# Remodelling an antibody Fv against an OsmC family peroxiredoxin

Target, an OsmC family peroxiredoxin from a Betaproteobacteria bacterium: MAKVVVRKSEAEGFYTGTAGDFKIEIERGEIRSPRSIDLVLLGLGSCTIATIAHYLRRKGLPADAVDVELAAHFDEKTGAYGDFSVRLHVVDSIPPETRKVIAGIAKTCRIHRTLESALRISTELAEPSAAPGAPSI

Starting Fv: VH: EVQLVESGGGLVQPGGSLRLSCAASGFTFIGYTIDWVRQAPGKGLEWVADVDPNKGEIIYNQRFKGRFTLSVDRSKNTLYLQMNSLRAEDTAVYYCARTTKLQYAMDYWGQGTLVTVSS VL: DIQMTQSPSSLSASVGDRVTITCKASQDIMEELAWYQQKPGKAPKLLIYSADNLQTGVPSRFSGSGSGTDFTLTISSLQPEDFATYYCQQVLLYPWTFGQGTKVEIK

In silico complex, binder last:
Amino acid sequence: MAKVVVRKSEAEGFYTGTAGDFKIEIERGEIRSPRSIDLVLLGLGSCTIATIAHYLRRKGLPADAVDVELAAHFDEKTGAYGDFSVRLHVVDSIPPETRKVIAGIAKTCRIHRTLESALRISTELAEPSAAPGAPSI
Amino acid sequence: EVQLVESGGGLVQPGGSLRLSCAASGFTFIGYTIDWVRQAPGKGLEWVADVDPNKGEIIYNQRFKGRFTLSVDRSKNTLYLQMNSLRAEDTAVYYCARTTKLQYAMDYWGQGTLVTVSS
Amino acid sequence: DIQMTQSPSSLSASVGDRVTITCKASQDIMEELAWYQQKPGKAPKLLIYSADNLQTGVPSRFSGSGSGTDFTLTISSLQPEDFATYYCQQVLLYPWTFGQGTKVEIK
């Protein structure tokens, strides 16, 4: 089970995102930090490149032979990001038949599949601060 | 309840055409493709084509040399497989199946419709 | 195209036996493999996805294993209702391809 927490930071105007022992700072105005869509694309890109690297290592090929460029188009009519695109930049030393396989492997990463699935997102209010005398804010 | 119901099979002469239908109900298409798979009498399974009904993306097995065309009518939740220039080797039961994009697995299959191509 | 070769083509076994069916891919498909069961006159039924994940509602006597090119479907204790033909399918690269099938007959 993957779990992250995003909380108000001690720094004014910032939030701290925590995933296990790792932290990322998120600015409320998104000027001095990645935007929410950037974090989604970085998650997809990270998954994509790791999946391809795993395959290349199994083949005895350079695991760092691929860079991934990602984009998402905001559709003003729907008010949502659609048309996610993934562009793979493969070094010339990779054989043509392996390039075809790399393209196929890119879409097998877990995040790619998850984003294309029928996701369920549940939102609930947590219990009010449970202890008597809990901080009011 | 998820249902996929194929229809349109029958006897046809070589060189003829048939249009198969796959009526889908009980689920939304988001996160799925709908696949056509055929099985000749006493033989194994052969993948024909699929479509992502939401994106309109269609991918064909090139073995059919452009003779088969897949289309979707979203208003009827029905997919069509147009088969032209039919040959004896196209004799098979044609199934439609739902494939999850999360698992790339065909988790529901229709009961199939028989196509017989006989001279 | 990626070729999928199953072994054996057929087998006979008794109720309670452990049955093993193998599937070999012509190239590395990682874990992108599904197993199906087909009874006579019926459509196939999904058993295993992603090489080793049991589909909901499938009895726990079915299990899958393998990665790369060599895959195995195991029925730990064969039951009378397991009389069927079993197919593997690769789902790494289009066109999707199936093994030729393994017919399991109950003695």

The site was largely helical, comprising target residues His54 to Lys59, a stretch from Glu97 to Glu116, and the loop residues Ser117 and Ala118. Numbering is sequential along each chain. Binder residues are marked VH or VL, and unmarked ones belong to the target.

At the start, VL Asp28 and VL Met30 lay against Tyr55, CDR-L3 covered Val101 and Ile105, and VL Glu32 paired with Arg113. VH Leu102 and VH Tyr104 also met Arg113, VH Lys55 and VH Lys101 formed salt bridges with Glu116, and VH Ile30 touched Ala118. All complexes were computer models, so structures and binding outcomes alike were predicted, not measured.

## Light-chain loops at Ile105 and Tyr55

VL Leu92Val raised predicted affinity. In CDR-L3, the leucine had rested on Ile105, while the shorter valine met both Gly104 and Ile105. VL Asp28 gained a backbone hydrogen bond to Tyr55, and VL Leu93 lost contact with Val101. A compact side chain may have fitted better where glycine left the helix surface flat. This mutant became the current lead.

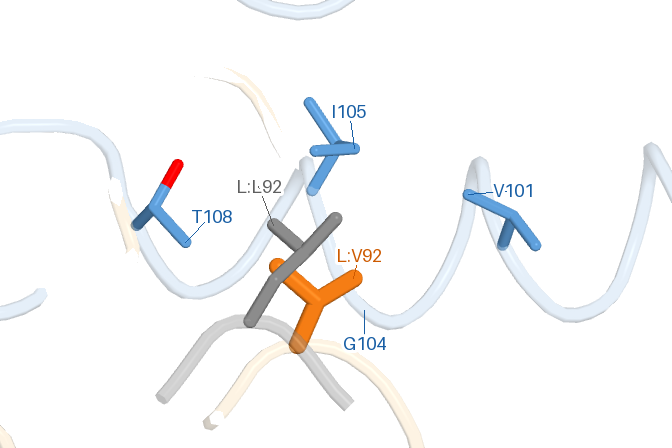
VL Leu92Val near Gly104 and Ile105, with the old side chain in gray, the new one in orange and target residues in blue. Here and below, any dashes link polar atoms that lie close in one sampled model; the text follows the consensus of the predictions, so the two can differ.

With VL Asp28His, predicted affinity fell sharply. The CDR-L1 aspartate had lain against Tyr55 and formed a salt bridge with Arg58, which histidine could not be expected to keep. The mutant could not be placed reliably on the target, leaving it unclear whether charge or ring shape mattered more.

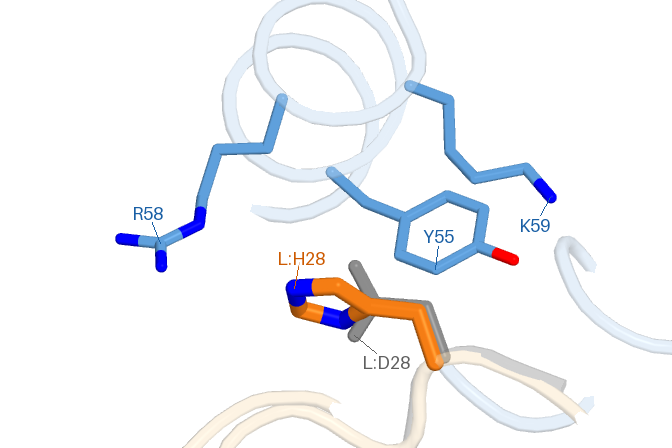
VL Asp28His beside Tyr55, Arg58 and Lys59.

## The patch from Arg113 to Ala118

VH Ile30Tyr + VL Glu32Gly was predicted to be severely damaging. The CDR-H1 isoleucine had touched Ala118, and the CDR-L1 glutamate had contacted Thr108 while pairing with Arg113. No dependable binding geometry emerged. A bulky ring at one position or a missing carboxylate at the other could have been responsible.

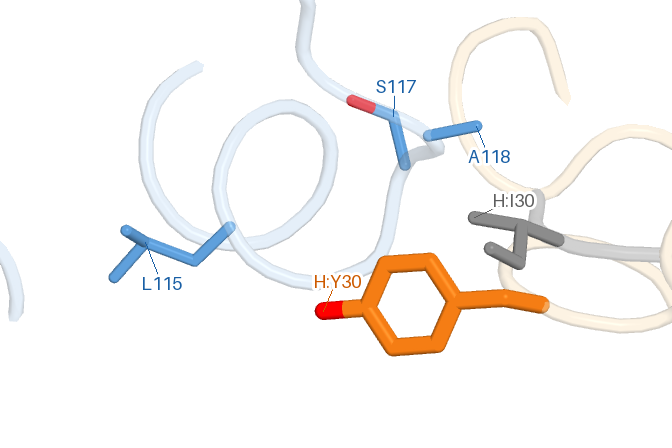
VH Ile30Tyr near Leu115, Ser117 and Ala118.

Predicted binding was reduced by VH Lys55Asn. The CDR-H2 lysine had reached Glu116 with its positive charge. Asparagine, shorter and neutral, probably suffered from losing that salt bridge, although its own position remained uncertain.

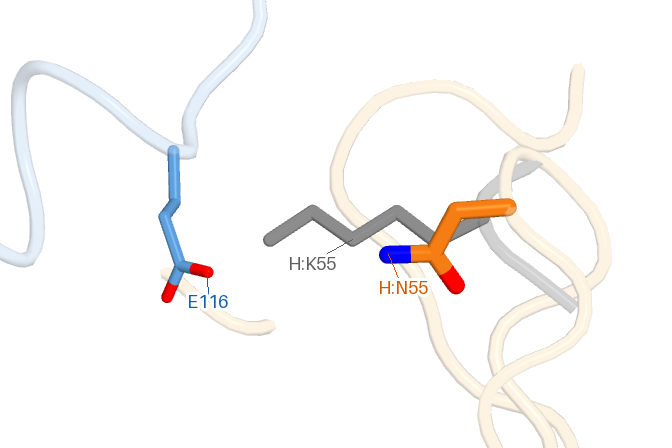
VH Lys55Asn shown with Glu116.

VH Tyr104Glu caused a large fall in predicted affinity. In the current lead, this CDR-H3 tyrosine lay against Arg113 and hydrogen-bonded to the Lys107 backbone. The mutant's model was too uncertain to assign contacts, but a negative charge near Arg113 was apparently no substitute for those of the larger side chain.

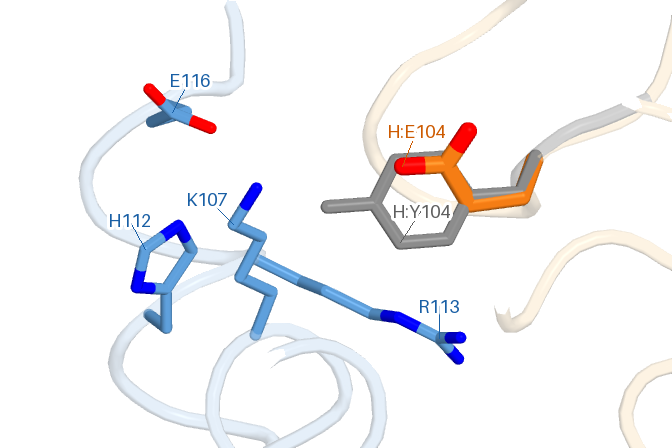
VH Tyr104Glu among Lys107, His112, Arg113 and Glu116.

## The basic surfaces at Arg58, Arg110 and Arg113

VH Tyr104Arg + VL Asp28Leu was predicted to be advantageous. VL Leu28 gave up the aspartate's salt bridge and backbone hydrogen bond, but lay across Tyr55, Arg58 and Lys59, whose ring and long carbon stems offer nonpolar surface. VL Glu31 took over the pairing with Arg58, and VL Met30 gained contact with His54 and Arg58.

VH Arg104 lost the tyrosine's bond to Lys107 and settled against Thr108 and Arg113, despite bringing like charges together. Neither replacement was tried alone, so the gain belonged to the pair, and both entered the current lead.

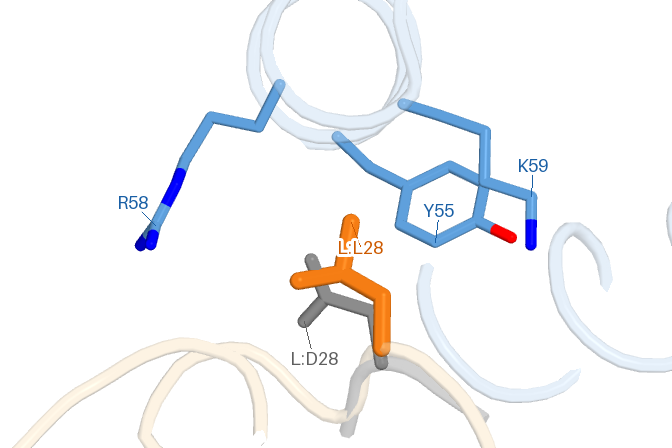
VL Asp28Leu with Tyr55, Arg58 and Lys59.

Predicted affinity rose with VL Ser50Glu. The CDR-L2 serine had only grazed Arg113, whereas glutamate formed salt bridges with Arg110 and Arg113. Its added reach and negative charge appeared well matched to this arginine cluster, and the replacement was carried forward.

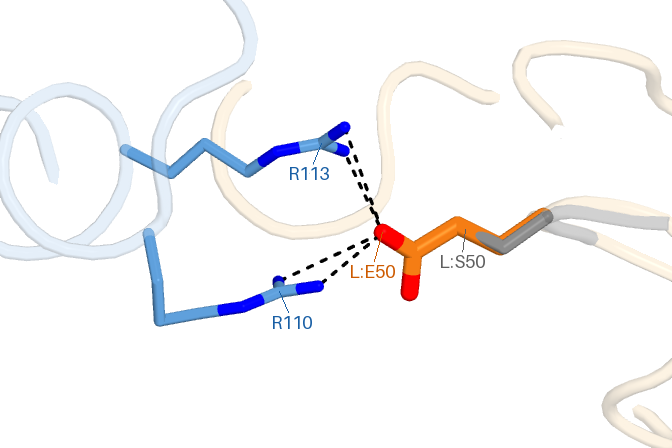
VL Ser50Glu alongside Arg110 and Arg113.

## CDR-H3 and CDR-L3

VH Lys101Tyr greatly reduced predicted binding. The CDR-H3 lysine had both leaned on Glu116 and formed a salt bridge with it. No trustworthy placement was found for the mutant, but an uncharged ring presumably could not replace that attraction.

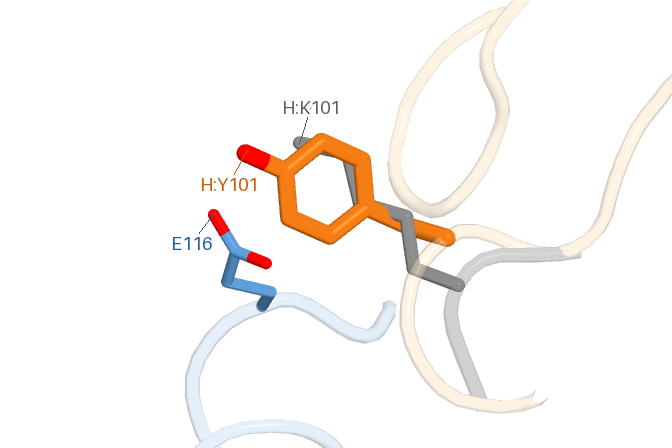
VH Lys101Tyr near Glu116, with the mutant laid onto the current lead's pose.

VL Leu93Tyr was predicted to be damaging. The CDR-L3 leucine by now rested on Lys100, and tyrosine did the same, while neighbouring VL Val92 lost contact with Gly104. The ring found no new partner and may have disturbed the loop's fit.

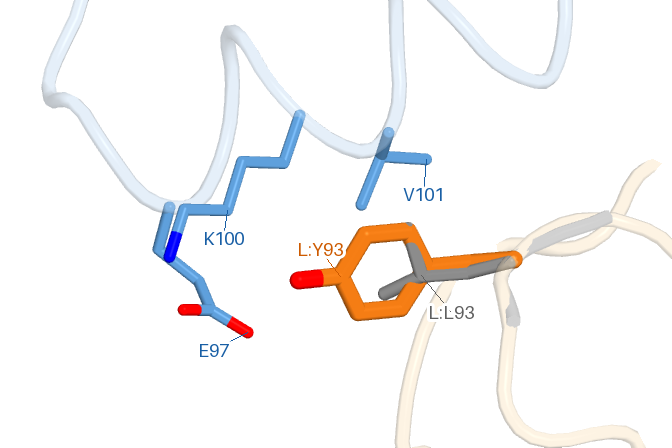
VL Leu93Tyr beside Glu97, Lys100 and Val101.

For VH Lys101His + VH Gln103Asn, predicted affinity dropped steeply. The lysine had paired with Glu116, whereas the glutamine had merely brushed Arg113, and the new contacts could not be resolved. Histidine is mostly neutral, so loss of the salt bridge was the likelier cause, in line with VH Lys101Tyr. A contribution from the asparagine could not be excluded.

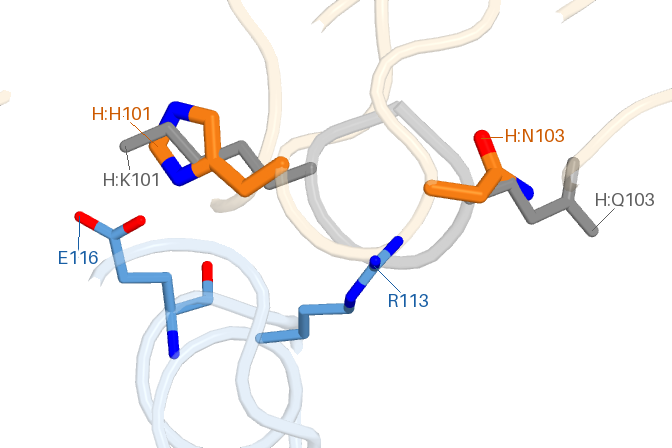
VH Lys101His + VH Gln103Asn near Arg113 and Glu116, superimposed on the current lead's pose.

VH Leu102Pro lowered predicted affinity. Proline kept the backbone hydrogen bond to Arg113, but its side chain met Ser117 where leucine had met Arg113. VH Arg104 also lost its packing against Thr108 and Arg113, suggesting that the rigid ring had altered how CDR-H3 sat.

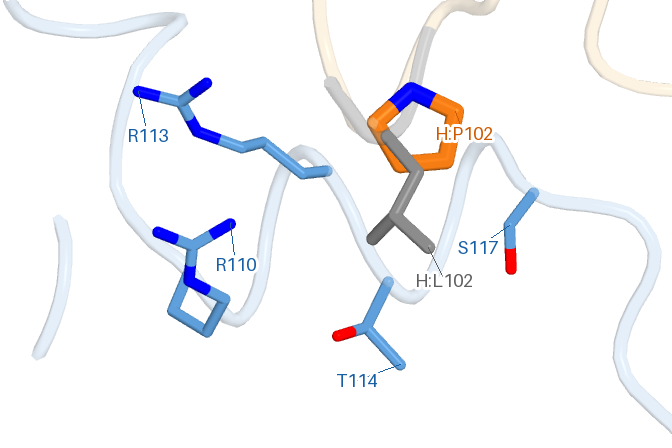
VH Leu102Pro among Arg110, Arg113, Thr114 and Ser117.

## Across the light-chain face

Predicted binding was reduced with VL Leu28Ser. Leucine had spanned Tyr55, Arg58 and Lys59, but serine made only glancing contact with Tyr55 and Val101. This single replacement supported a role for the leucine itself, probably through nonpolar coverage that a small polar residue could not supply.

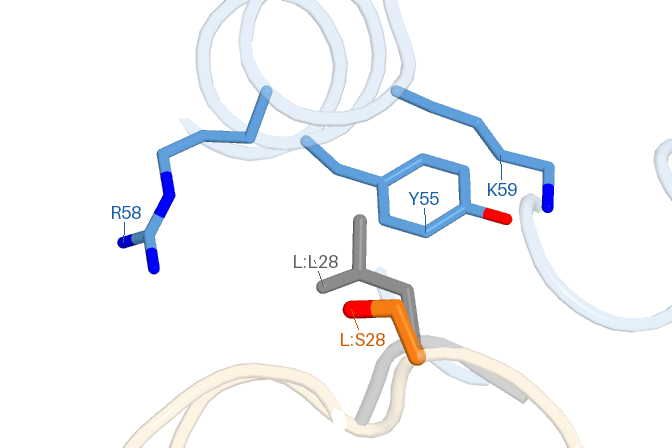
VL Leu28Ser next to Tyr55, Arg58 and Lys59.

The mutant VL Glu50Ile + VL Leu93Glu was predicted to be damaging. Isoleucine forfeited the salt bridges to Arg110 and Arg113 and scarcely reached the latter. VH Arg104 drew away from Thr108 and Arg113, losing its packing along with the like-charge contact.

VL Glu93 stayed against Lys100, adding a salt bridge to it and a hydrogen bond to the Val101 backbone. VL Asp1 also paired with Lys100, VL Gln27 hydrogen-bonded to Lys59, and VH Leu102 touched Ser117. The losses at the arginine cluster seemed to outweigh these gains, though the replacements were not separated.

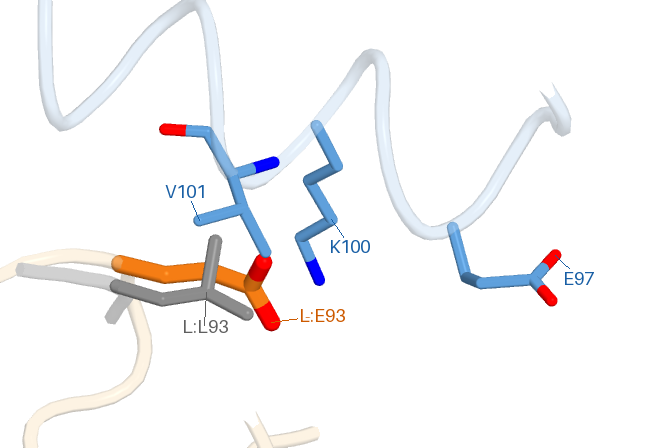
VL Leu93Glu with Glu97, Lys100 and Val101.

VL Glu32Ile sent predicted affinity sharply down. Isoleucine preserved the contact with Thr108 but lost the salt bridge to Arg113, and VH Arg104 again left both residues. VL Met30 gained contact with Ile105. The carboxylate therefore appeared important, consistent with the earlier double mutant that had glycine here.

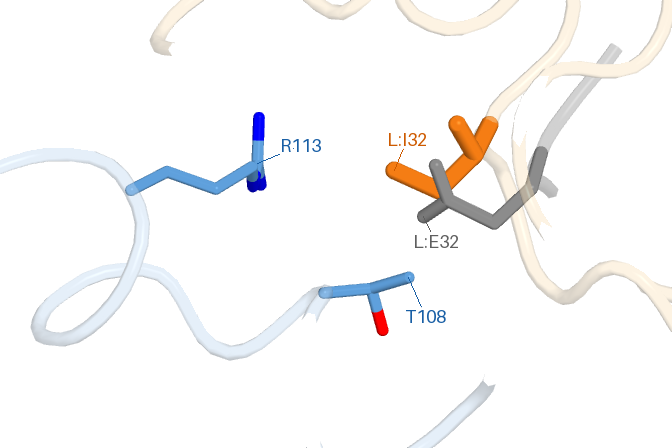
VL Glu32Ile beside Thr108 and Arg113.

Predicted affinity fell with VL Val92Gln. Glutamine retained Ile105 but lost Gly104, and VL Leu93 shifted from Lys100 to Val101 and Gly104. VH Leu102 gained a backbone hydrogen bond to Arg110, while VH Arg104 lost Thr108. Like the original leucine, glutamine may have been too long to sit closely against the helix.

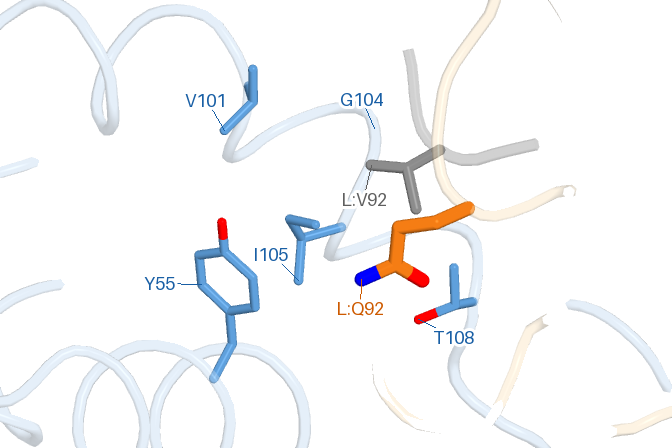
VL Val92Gln among Val101, Gly104, Ile105 and Thr108.

## The whole interface

The best design carried VH Tyr104Arg + VL Asp28Leu + VL Ser50Glu + VL Leu92Val. Its predicted binding was greatly improved over the start, with moderate confidence in the modelled interface.

Final Fv: VH: EVQLVESGGGLVQPGGSLRLSCAASGFTFIGYTIDWVRQAPGKGLEWVADVDPNKGEIIYNQRFKGRFTLSVDRSKNTLYLQMNSLRAEDTAVYYCARTTKLQRAMDYWGQGTLVTVSS VL: DIQMTQSPSSLSASVGDRVTITCKASQLIMEELAWYQQKPGKAPKLLIYEADNLQTGVPSRFSGSGSGTDFTLTISSLQPEDFATYYCQQVVLYPWTFGQGTKVEIK

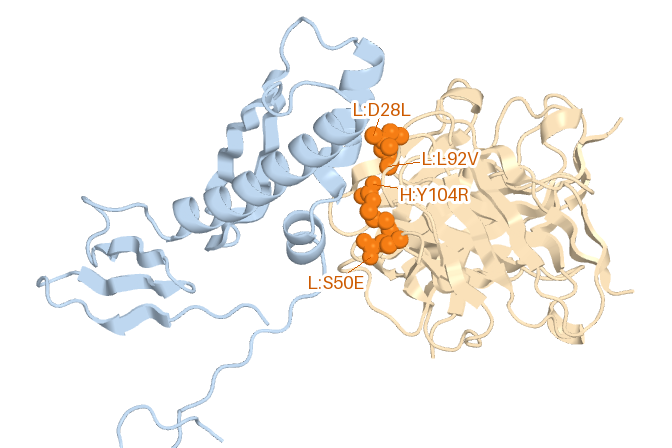
The final complex, with the target in pale blue, the binder in pale orange and the side chains changed from the start as orange spheres.

The predictions favored a binder that matched the charges from Arg110 to Glu116: glutamate at VL 32 for Arg113, glutamate at VL 50 for Arg110 and Arg113, and lysines at VH 55 and VH 101 for Glu116. Around these, they favored aliphatic side chains of suitable size, with compact valine at VL 92 over Gly104 and Ile105, and leucines at VL 28 by Tyr55, VL 93 by Lys100 and VH 102 by Arg113. Arginine was accommodated at VH 104, though its own benefit was not isolated.

They disfavored every mutant that neutralized one of those glutamates or lysines, even when contacts appeared elsewhere. They also argued against histidine or serine at VL 28, longer side chains at VL 92, tyrosine at VL 93, proline at VH 102 and, despite the nearby target arginines, glutamate at VH 104.